The target is an HMG box domain-containing protein from Acrobeloides nanus.

Target sequence: MVRVKFVATNKNDSSTPGTSQLKLISKKPLPPKGAYKYWYDEHYKENFQHAQMIRKTKDNWDAYFAKRCQHLYERLKPEEKAKYKKLAEDDMARFLKEHAAFQKEQEQKEQDITNTEKNE

Starting nanobody, numbered sequentially along the chain: QVKLEESGGGLVQAGGSLRLSCAASGSISSIYTMGWFRQAPGKEREFVADIIVKYGTTYYADSVKGRFTIYRDNYKNTVYLQMNSLKPEDTAVYYCNAFVPRQGRLYWGQGTQVTVSS

Modelled complex:
Amino acid sequence: MVRVKFVATNKNDSSTPGTSQLKLISKKPLPPKGAYKYWYDEHYKENFQHAQMIRKTKDNWDAYFAKRCQHLYERLKPEEKAKYKKLAEDDMARFLKEHAAFQKEQEQKEQDITNTEKNE
Amino acid sequence: QVKLEESGGGLVQAGGSLRLSCAASGSISSIYTMGWFRQAPGKEREFVADIIVKYGTTYYADSVKGRFTIYRDNYKNTVYLQMNSLKPEDTAVYYCNAFVPRQGRLYWGQGTQVTVSS
């Protein structure tokens, strides 16, 4: 996934008021963040610190830690998951709105290019 | 500032059951996990099971899944390890532990011996 950033024109000479046409192409939106990822990030420090203190070997560390965290999340009670599911729903709504705006800007960009090519 | 006291070890025949207990005292409100490790003679200490106090969620070593159950008494700061279908290879000293993230510290109990005869 490619993110296109609008870089503020600190320099300015941006005395140019005249880019009133299209705004810069909007960034491709960040992917939606899921409920597990919200829980994982909230508890990352204590889960990671604990795992480092109790596991003696470092081989397959990433697989071990991922398996442990996923298992612990999956076993949460429904009421404990509800907070994270709500966060994920809200982020999906953010993503859908941003994605629609991004697609409209890409369609306008394509139409503008096509019109320019026709006029030679 | 956290003290852990294990009990419930003993001698049991293969196929039998034991329940270990671990009582926590002291500054217990900061405990994030409680759990069990074991150490057989000549071997390194190995993870058995733990429980996240806040959520009650559990995690088991593959070697004990389906045979051992960790659970916590909500009214006492006591964690239990129910050990069923015991095998001679489960023979070890079993240690309770507690992790306190704010202190960055693991606390350990004194250990309780479990011996499974064939």
């Amino acid at each position: 996934m490619v993110r296109v950033k609008f870089v503020a024109t600190n320099k300015n000479d941006s005395s140019t008021p005249g880019t009133s046409q299209l705004k810069l192409i909007s960034k491709k939106p960040l992917p939606p963040k899921g409920a597990y990822k919200y829980w994982y990030d909230e508890h990352y420090k204590e889960n990671f610190q604990h795992a480092q203190m109790i596991r003696k070997t470092k081989d397959n560390w990433d697989a071990y830690f991922a398996k442990r965290c996923q298992h612990l999340y999956e076993r949460l009670k429904p009421e404990e998951k509800a907070k994270y599911k709500k966060l994920a729903e809200d982020d999906m709504a953010r993503f859908l709105k941003e994605h629609a705006a991004f697609q409209k800007e890409q369609e306008q960009k394509e139409q503008d290019i096509t019109n320019t090519e026709k006029n030679e | 500032q956290v003290k852990l006291e294990e009990s419930g070890g003993g001698l049991v025949q293969a196929g039998g059951s034991l329940r270990l207990s671990c009582a926590a005292s002291g500054s217990i409100s900061s405990i994030y996990t409680m759990g069990w490790f074991r150490q057989a003679p000549g071997k390194e200490r190995e993870f058995v099971a733990d429980i996240i106090v806040k959520y009650g969620t559990t995690y088991y070593a593959d070697s004990v899944k389906g045979r051992f159950t960790i659970y916590r008494d909500n009214y006492k700061n006591t964690v239990y390890l129910q050990m069923n279908s015991l095998k001679p290879e489960d023979t070890a000293v079993y240690y309770c532990n507690a992790f306190v993230p704010r202190q960055g510290r693991l606390y350990w109990g004194q250990g309780t011996q479990v011996t499974v005869s064939s």

All structures and effects on binding described here are computational predictions, not measurements.

## Variant 1

Substituting D to L at position 50, R to F at 105 and L to I at 106 is predicted to destabilize the complex greatly. In the parent sequence, binder D50 (CDR2) forms a salt bridge with target R68, which leucine cannot replace. In CDR3, R105 grazes target M53, and L106 packs against target M53 and I54. The variant has no reliable pose, so its contacts cannot be assessed.

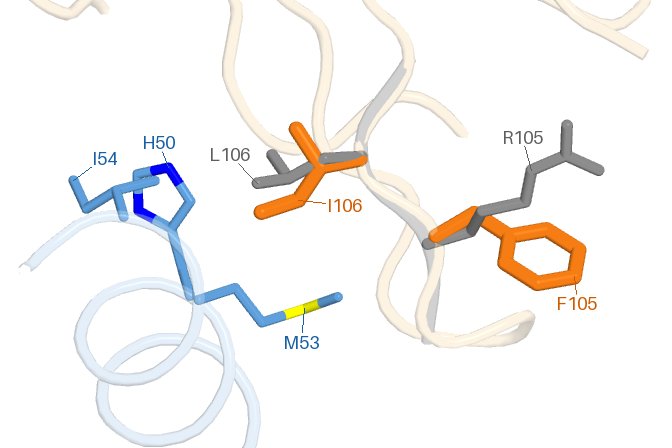
L to I at 106 and R to F at 105 near target H50, M53 and I54, with old side chains gray, new ones orange and target residues blue throughout the close-ups. Dashes in these pictures mark polar contacts in a single prediction; some don't hold up in repeat predictions, and the text doesn't count them.

## Variant 2

With Y to K at position 55 and L to N at 106, predicted binding is sharply reduced. Binder Y55 (CDR2) hydrogen-bonds to target H43 and packs against H43, L76 and E80. No dependable pose emerges, perhaps because lysine lacks this broad ring surface, although the effect of asparagine cannot be separated.

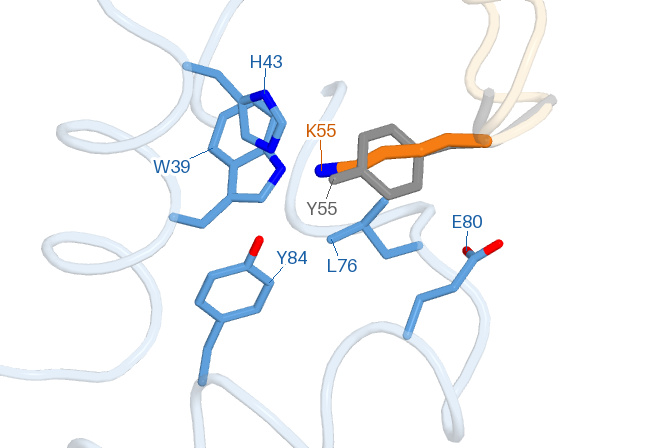
Y to K at 55, with target W39, H43, L76, E80 and Y84.

## Variant 3

A variant carrying D to F at position 50, T to V at 58 and R to K at 105 is much less likely to bind, by the model. Its placement is uncertain. Binder T58 (CDR2) bonds to target H71 through the backbone, which valine could in principle preserve, whereas phenylalanine removes the charge that pairs with target R68.

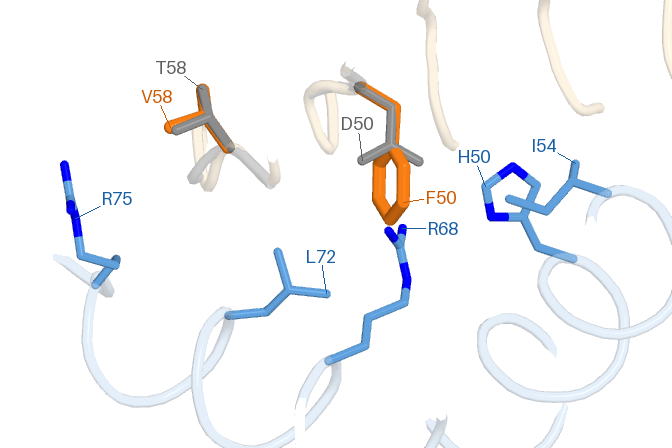
D to F at 50 and T to V at 58, with target H50, I54, R68, L72 and R75.

## Variant 4

Combining D to Y at position 50, Y to L at 55 and Y to R at 59 leaves predicted binding essentially unchanged, and the parent sequence is kept. The nanobody, however, docks elsewhere. Binder Y50 hydrogen-bonds to the backbone of target E89 and packs against M92, A93 and L96, while binder L55 has no persistent partner. Binder Y59 (CDR2) lay against target R68 and H71; R59 instead touches E89 and forms a salt bridge with D90, close to the like-charged K86. The result therefore says little about tolerance at the original site.

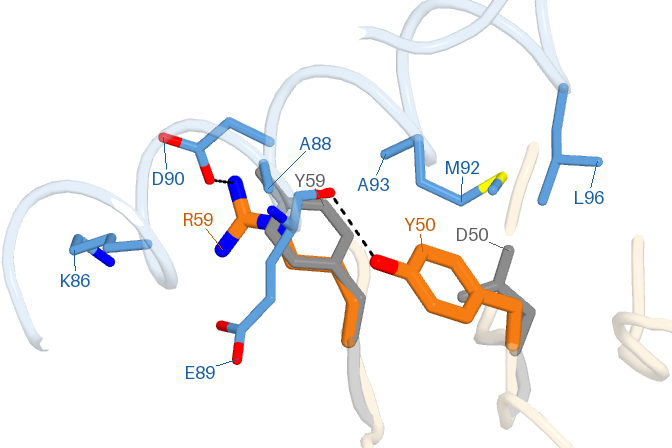
Y to R at 59 and D to Y at 50, with target K86, E89, D90, M92, A93 and L96.

## Variant 5

The substitutions D to Y at position 50, G to A at 104 and L to F at 106 give a nanobody predicted to bind far more weakly. Binder G104 (CDR3) only skims target Q49 and M53. Tyrosine again removes the salt bridge to target R68, but no convincing alternative pose appears this time.

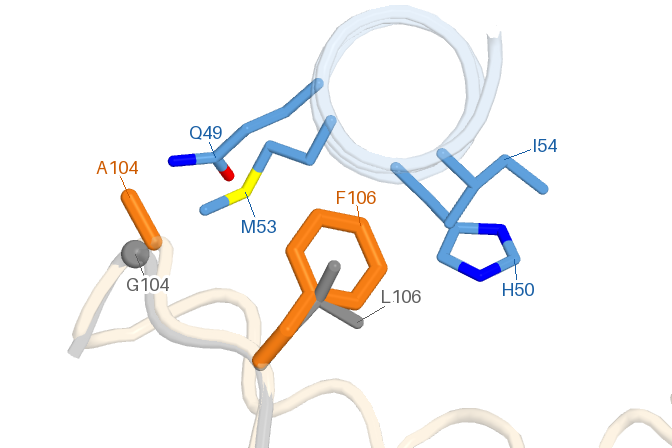
L to F at 106 and G to A at 104, with target Q49, H50, M53 and I54.

## Variant 6

Predicted binding is reduced by Y to F at position 55 together with T to L at 57. Phenylalanine keeps the ring but lacks the hydroxyl available to target H43, and leucine enlarges a CDR2 side chain that sits against target R75 and L76. With the pose in doubt, either could be responsible.

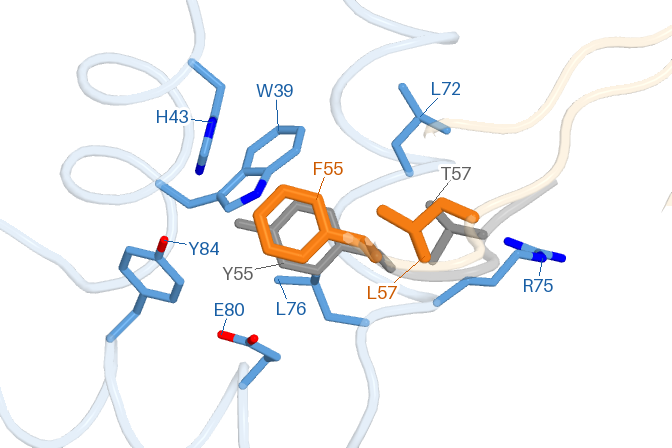
Y to F at 55 and T to L at 57, with target W39, H43, L72, R75, L76 and E80.

## Variant 7

Introducing Y to H at position 32 and R to H at 105 is predicted to destabilize the complex severely. Binder Y32 (CDR1) packs against target E46 and N47 and hydrogen-bonds to N47. The shorter histidine may not reproduce these contacts, though the model finds no firm pose to confirm this.

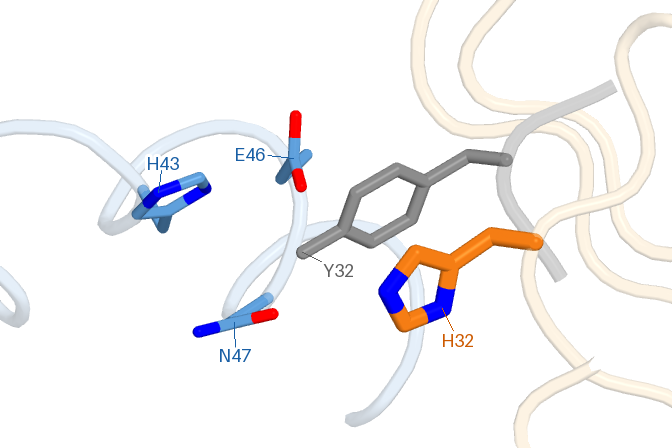
Y to H at 32, with target H43, E46 and N47.

## Variant 8

With D to H at position 50, K to G at 54 and F to L at 99, the nanobody is far less likely to bind, by the model. Binder K54 (CDR2) is marginal, just reaching target E80, but F99 (CDR3) spreads across target E46, Q49, H50 and M53. Losing both this ring and the D50 charge may explain why the variant cannot be placed reliably.

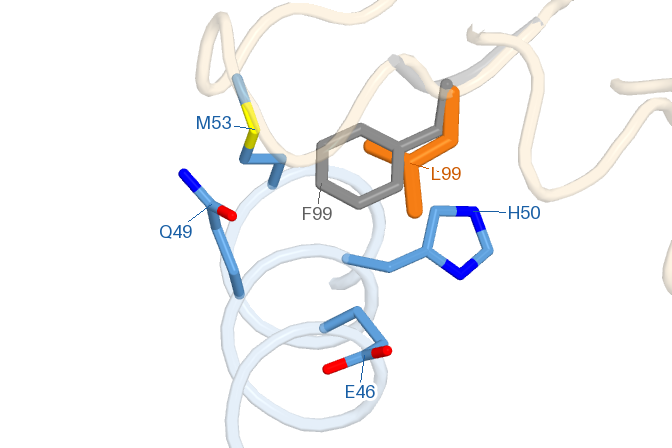
F to L at 99, with target E46, Q49, H50 and M53.

## Variant 9

Pairing Y to S at position 32 with Y to D at 59 greatly reduces predicted binding. Both substitutions strip an aromatic ring from the interface, and no clear pose remains. Aspartate might seem suited to target K67 and R68, but it offers little of the surface that binder Y59 lays against R68 and H71.

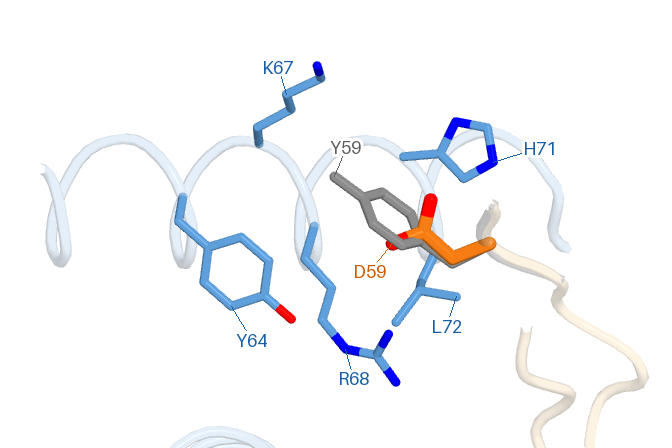
Y to D at 59, with target Y64, K67, R68, H71 and L72.

## Variant 10

The combination of Y to F at position 32, Y to W at 59 and P to L at 101 is predicted to bind much more weakly. Both rings stay aromatic, but the binder loses the hydroxyl near target N47 and gains bulk beside target R68 and H71. Replacing binder P101, which rests on target E46, may also loosen CDR3. The pose is too uncertain to distinguish these effects.

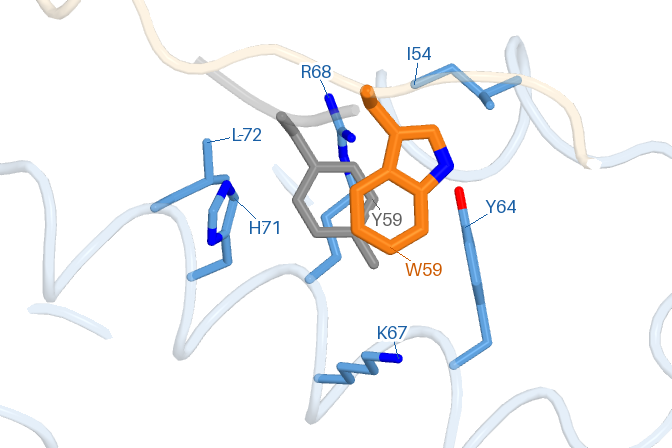
Y to W at 59, with target I54, Y64, K67, R68, H71 and L72.

## Variant 11

Substituting R to K at position 105 and L to S at 106 is predicted to stabilize the complex, and this variant becomes the parent sequence. Binder K105 has no lasting target contact, and S106 only brushes target M53, where leucine packed against M53 and I54. The pose shifts so that binder Y32 and I52 pack against target H50, and binder D50 hydrogen-bonds to it. The salt bridge to target R68 is lost, as is packing of binder Y32 on target N47 and of framework F37 on target I54. The substituted residues' own contacts do not explain the gain, which may come from this repositioning.

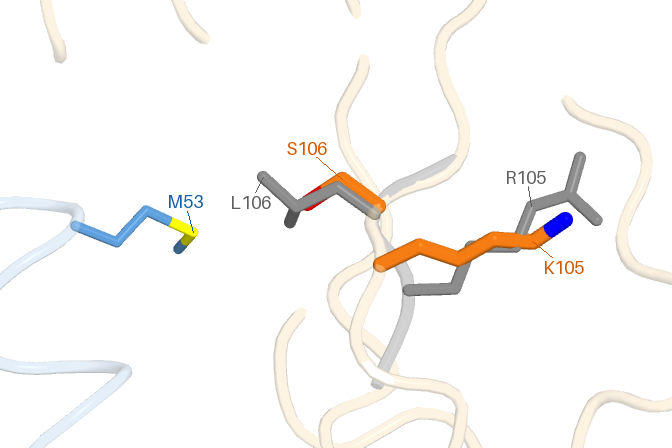
L to S at 106 and R to K at 105, with target M53.

## Variant 12

When T to I at position 33 is combined with T to I at 57, predicted binding is strongly reduced. In the shifted parent, binder T33 (CDR1) touches target H50, while T57 packs against target L72 and hydrogen-bonds to R75. Isoleucine has no hydroxyl to offer, which may matter in this arrangement, but the variant yields no trustworthy pose.

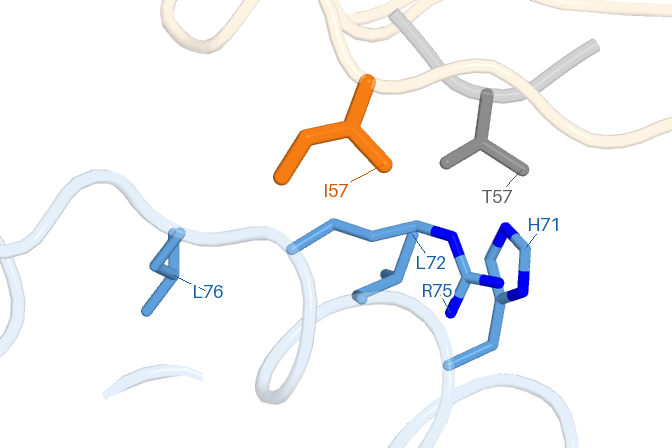
T to I at 57, with target H71, L72, R75 and L76.

## Variant 13

A variant with T to I at position 33, Y to W at 55 and S to L at 106 is predicted to bind more tightly, and all three are carried forward. Binder I33 keeps the contact with target H50, and the restored L106 packs against target M53. In the parent, binder Y55 hydrogen-bonded to target W39, made a backbone hydrogen bond with R75 and packed against L72 and L76. W55 instead covers target W39, H43, L76 and E80, a partly aromatic patch that plausibly suits the larger ring.

The pose moves again, recovering the salt bridge to target R68 and the packing of binder Y32 on target N47 and F37 on target I54. Binder Y32, D50 and I52 give up their contacts with target H50. No substitution can be credited alone.

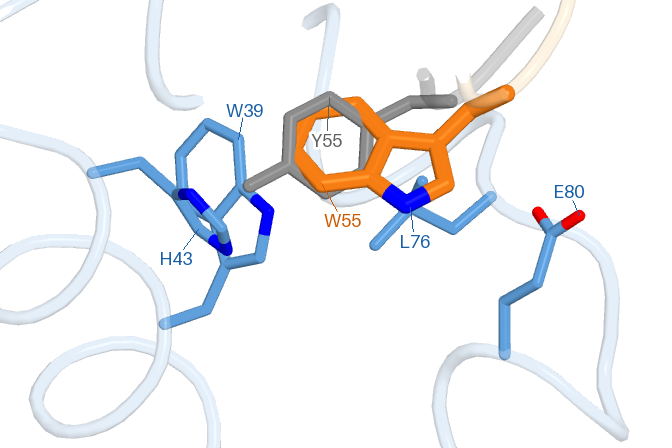
Y to W at 55, with target W39, H43, L76 and E80.

## Variant 14

Predicted binding is improved by I to T at position 52, T to I at 57 and G to N at 104, giving a new parent sequence. Binder T52 (CDR2) withdraws to the edge of target L72, while I57 adds L72 to its contacts with R75 and L76. Binder N104 packs against target Q49, which glycine only skimmed. Isoleucine at 57 also occurred in variant 12, so its value may depend on the pose or on room left by the smaller T52.

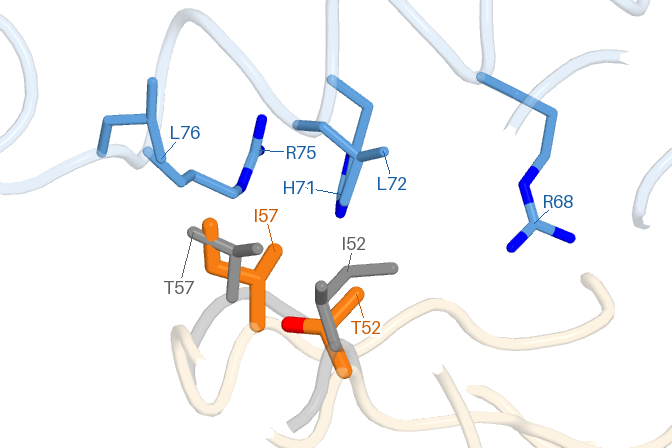
T to I at 57 and I to T at 52, with target R68, H71, L72, R75 and L76.

## Variant 15

Changing D to Q at position 50 and Y to L at 59 is predicted to destabilize the complex substantially. Both parent residues engage target R68, one by charge and the other by ring packing. Glutamine and leucine provide neither, a possible reason that no settled pose is found.

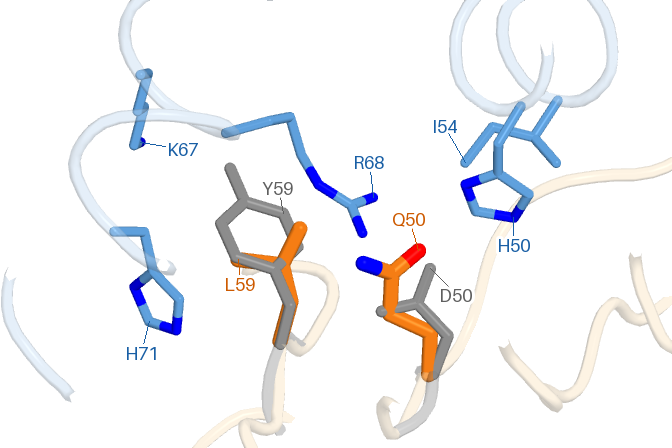
Y to L at 59 and D to Q at 50, with target H50, I54, K67, R68 and H71.

## Variant 16

The nanobody bearing I to N at position 57, Y to S at 59 and L to I at 106 is much less likely to bind, by the model. Its pose is unresolved. Polar side chains replace those covering target R68, H71, L72, R75 and L76, probably sacrificing packing, and the side chain facing target M53 changes shape.

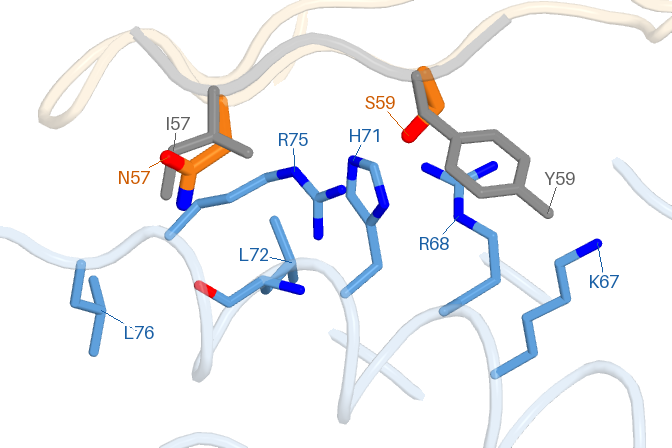
I to N at 57 and Y to S at 59, with target K67, R68, H71, L72, R75 and L76.

## Variant 17

With I to F at position 33 and D to N at 50, the nanobody is predicted to bind far more weakly. It leaves target H50 and R68 for another surface, where binder F33 packs against target M92, F95 and L96, and binder N50 against M92. Asparagine resembles aspartate in shape, so lost charge may contribute, as may crowding by phenylalanine.

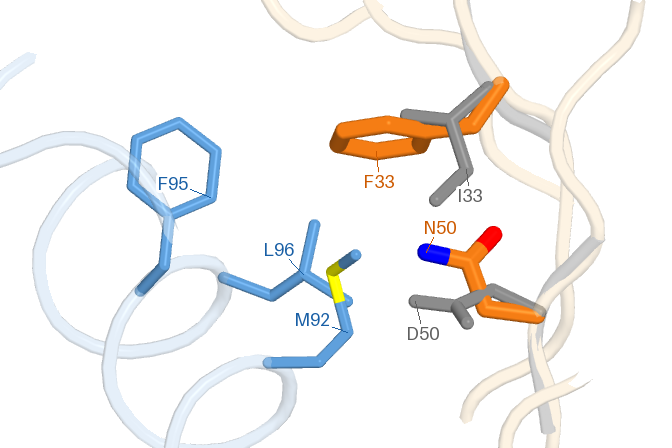
I to F at 33 and D to N at 50, with target M92, F95 and L96.

## Variant 18

Together, I to K at position 33, I to V at 57 and Y to K at 59 reduce predicted binding drastically. The model cannot place this variant with confidence. The lysines bring positive charge toward target H50 and the already basic K67 and R68, while valine offers less surface to target L72 and L76.

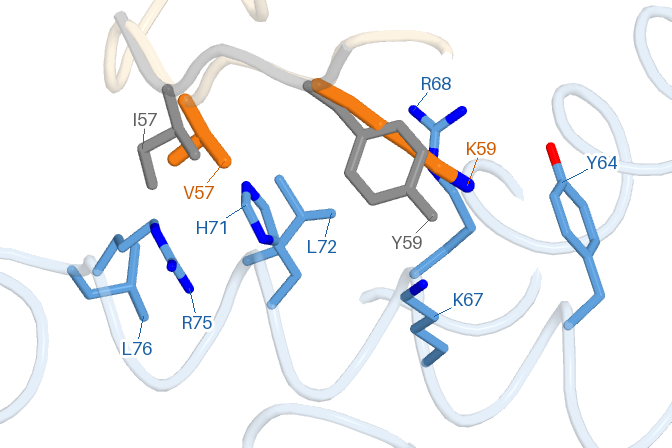
I to V at 57 and Y to K at 59, with target Y64, K67, R68, H71, L72, R75 and L76.

## Variant 19

Substituting D to P at position 50, K to G at 54 and N to K at 104 is predicted to destabilize the complex greatly. Proline removes the partner of target R68 and may distort the binder's strand, while the other substitutions alter contacts near target E80 and Q49. No reliable pose is obtained.

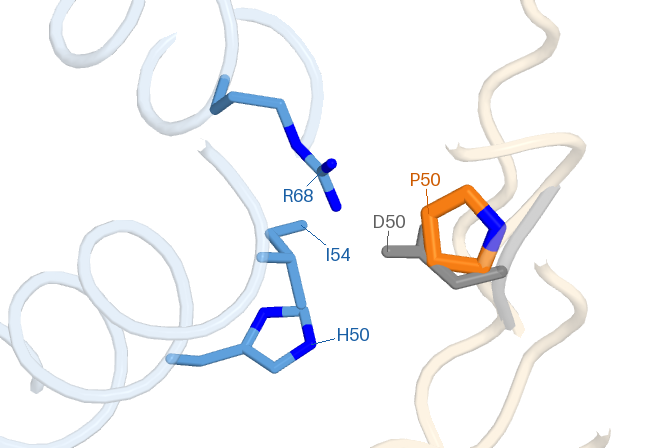
D to P at 50, with target H50, I54 and R68.

## Final design and target preferences

Variant 14 is the best overall, with a confidently modelled interface and predicted binding much improved over the start. It retains T to I at 33, I to T at 52, Y to W at 55, T to I at 57, G to N at 104 and R to K at 105.

Final sequence: QVKLEESGGGLVQAGGSLRLSCAASGSISSIYIMGWFRQAPGKEREFVADITVKWGITYYADSVKGRFTIYRDNYKNTVYLQMNSLKPEDTAVYYCNAFVPRQNKLYWGQGTQVTVSS

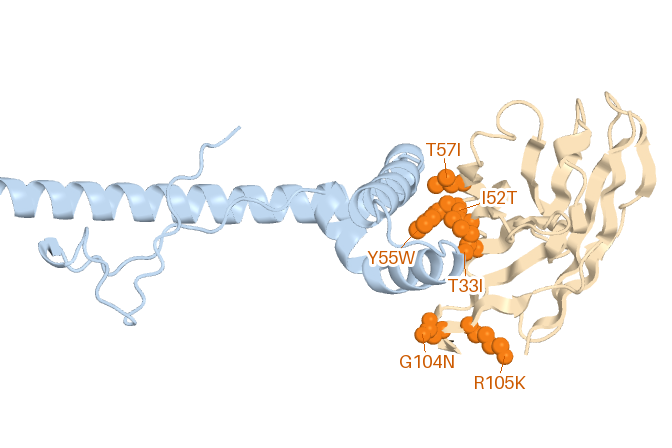
The final complex, with the target pale blue, the binder pale orange and side chains that differ from the start as orange spheres.

The predictions favor broad aromatic and aliphatic packing on this mostly helical site. In CDR2, they favor tryptophan at 55 against target W39, H43, L76 and E80, and isoleucine at 57, alongside a small residue at 52, against target L72, R75 and L76. Binder D50 and Y59 supply a negative charge and a ring for target R68, and the backbone at 58 bonds to target H71.

On the other target helix, the model favors binder Y32 for packing and hydrogen bonding at N47, I33 at H50, and F99 across E46, Q49, H50 and M53. Binder P101, N104 and L106 line target E46, Q49 and M53, respectively, and framework F37 and F47 cover target I54. Position 105 contributes little directly, and 106 can accept serine with a shifted pose.

The predictions argue against replacing binder Y32, D50, Y59 or F99, and against adding positive charge near target K67 and R68. Because every substitution was tested in combination, these preferences are inferences rather than isolated effects.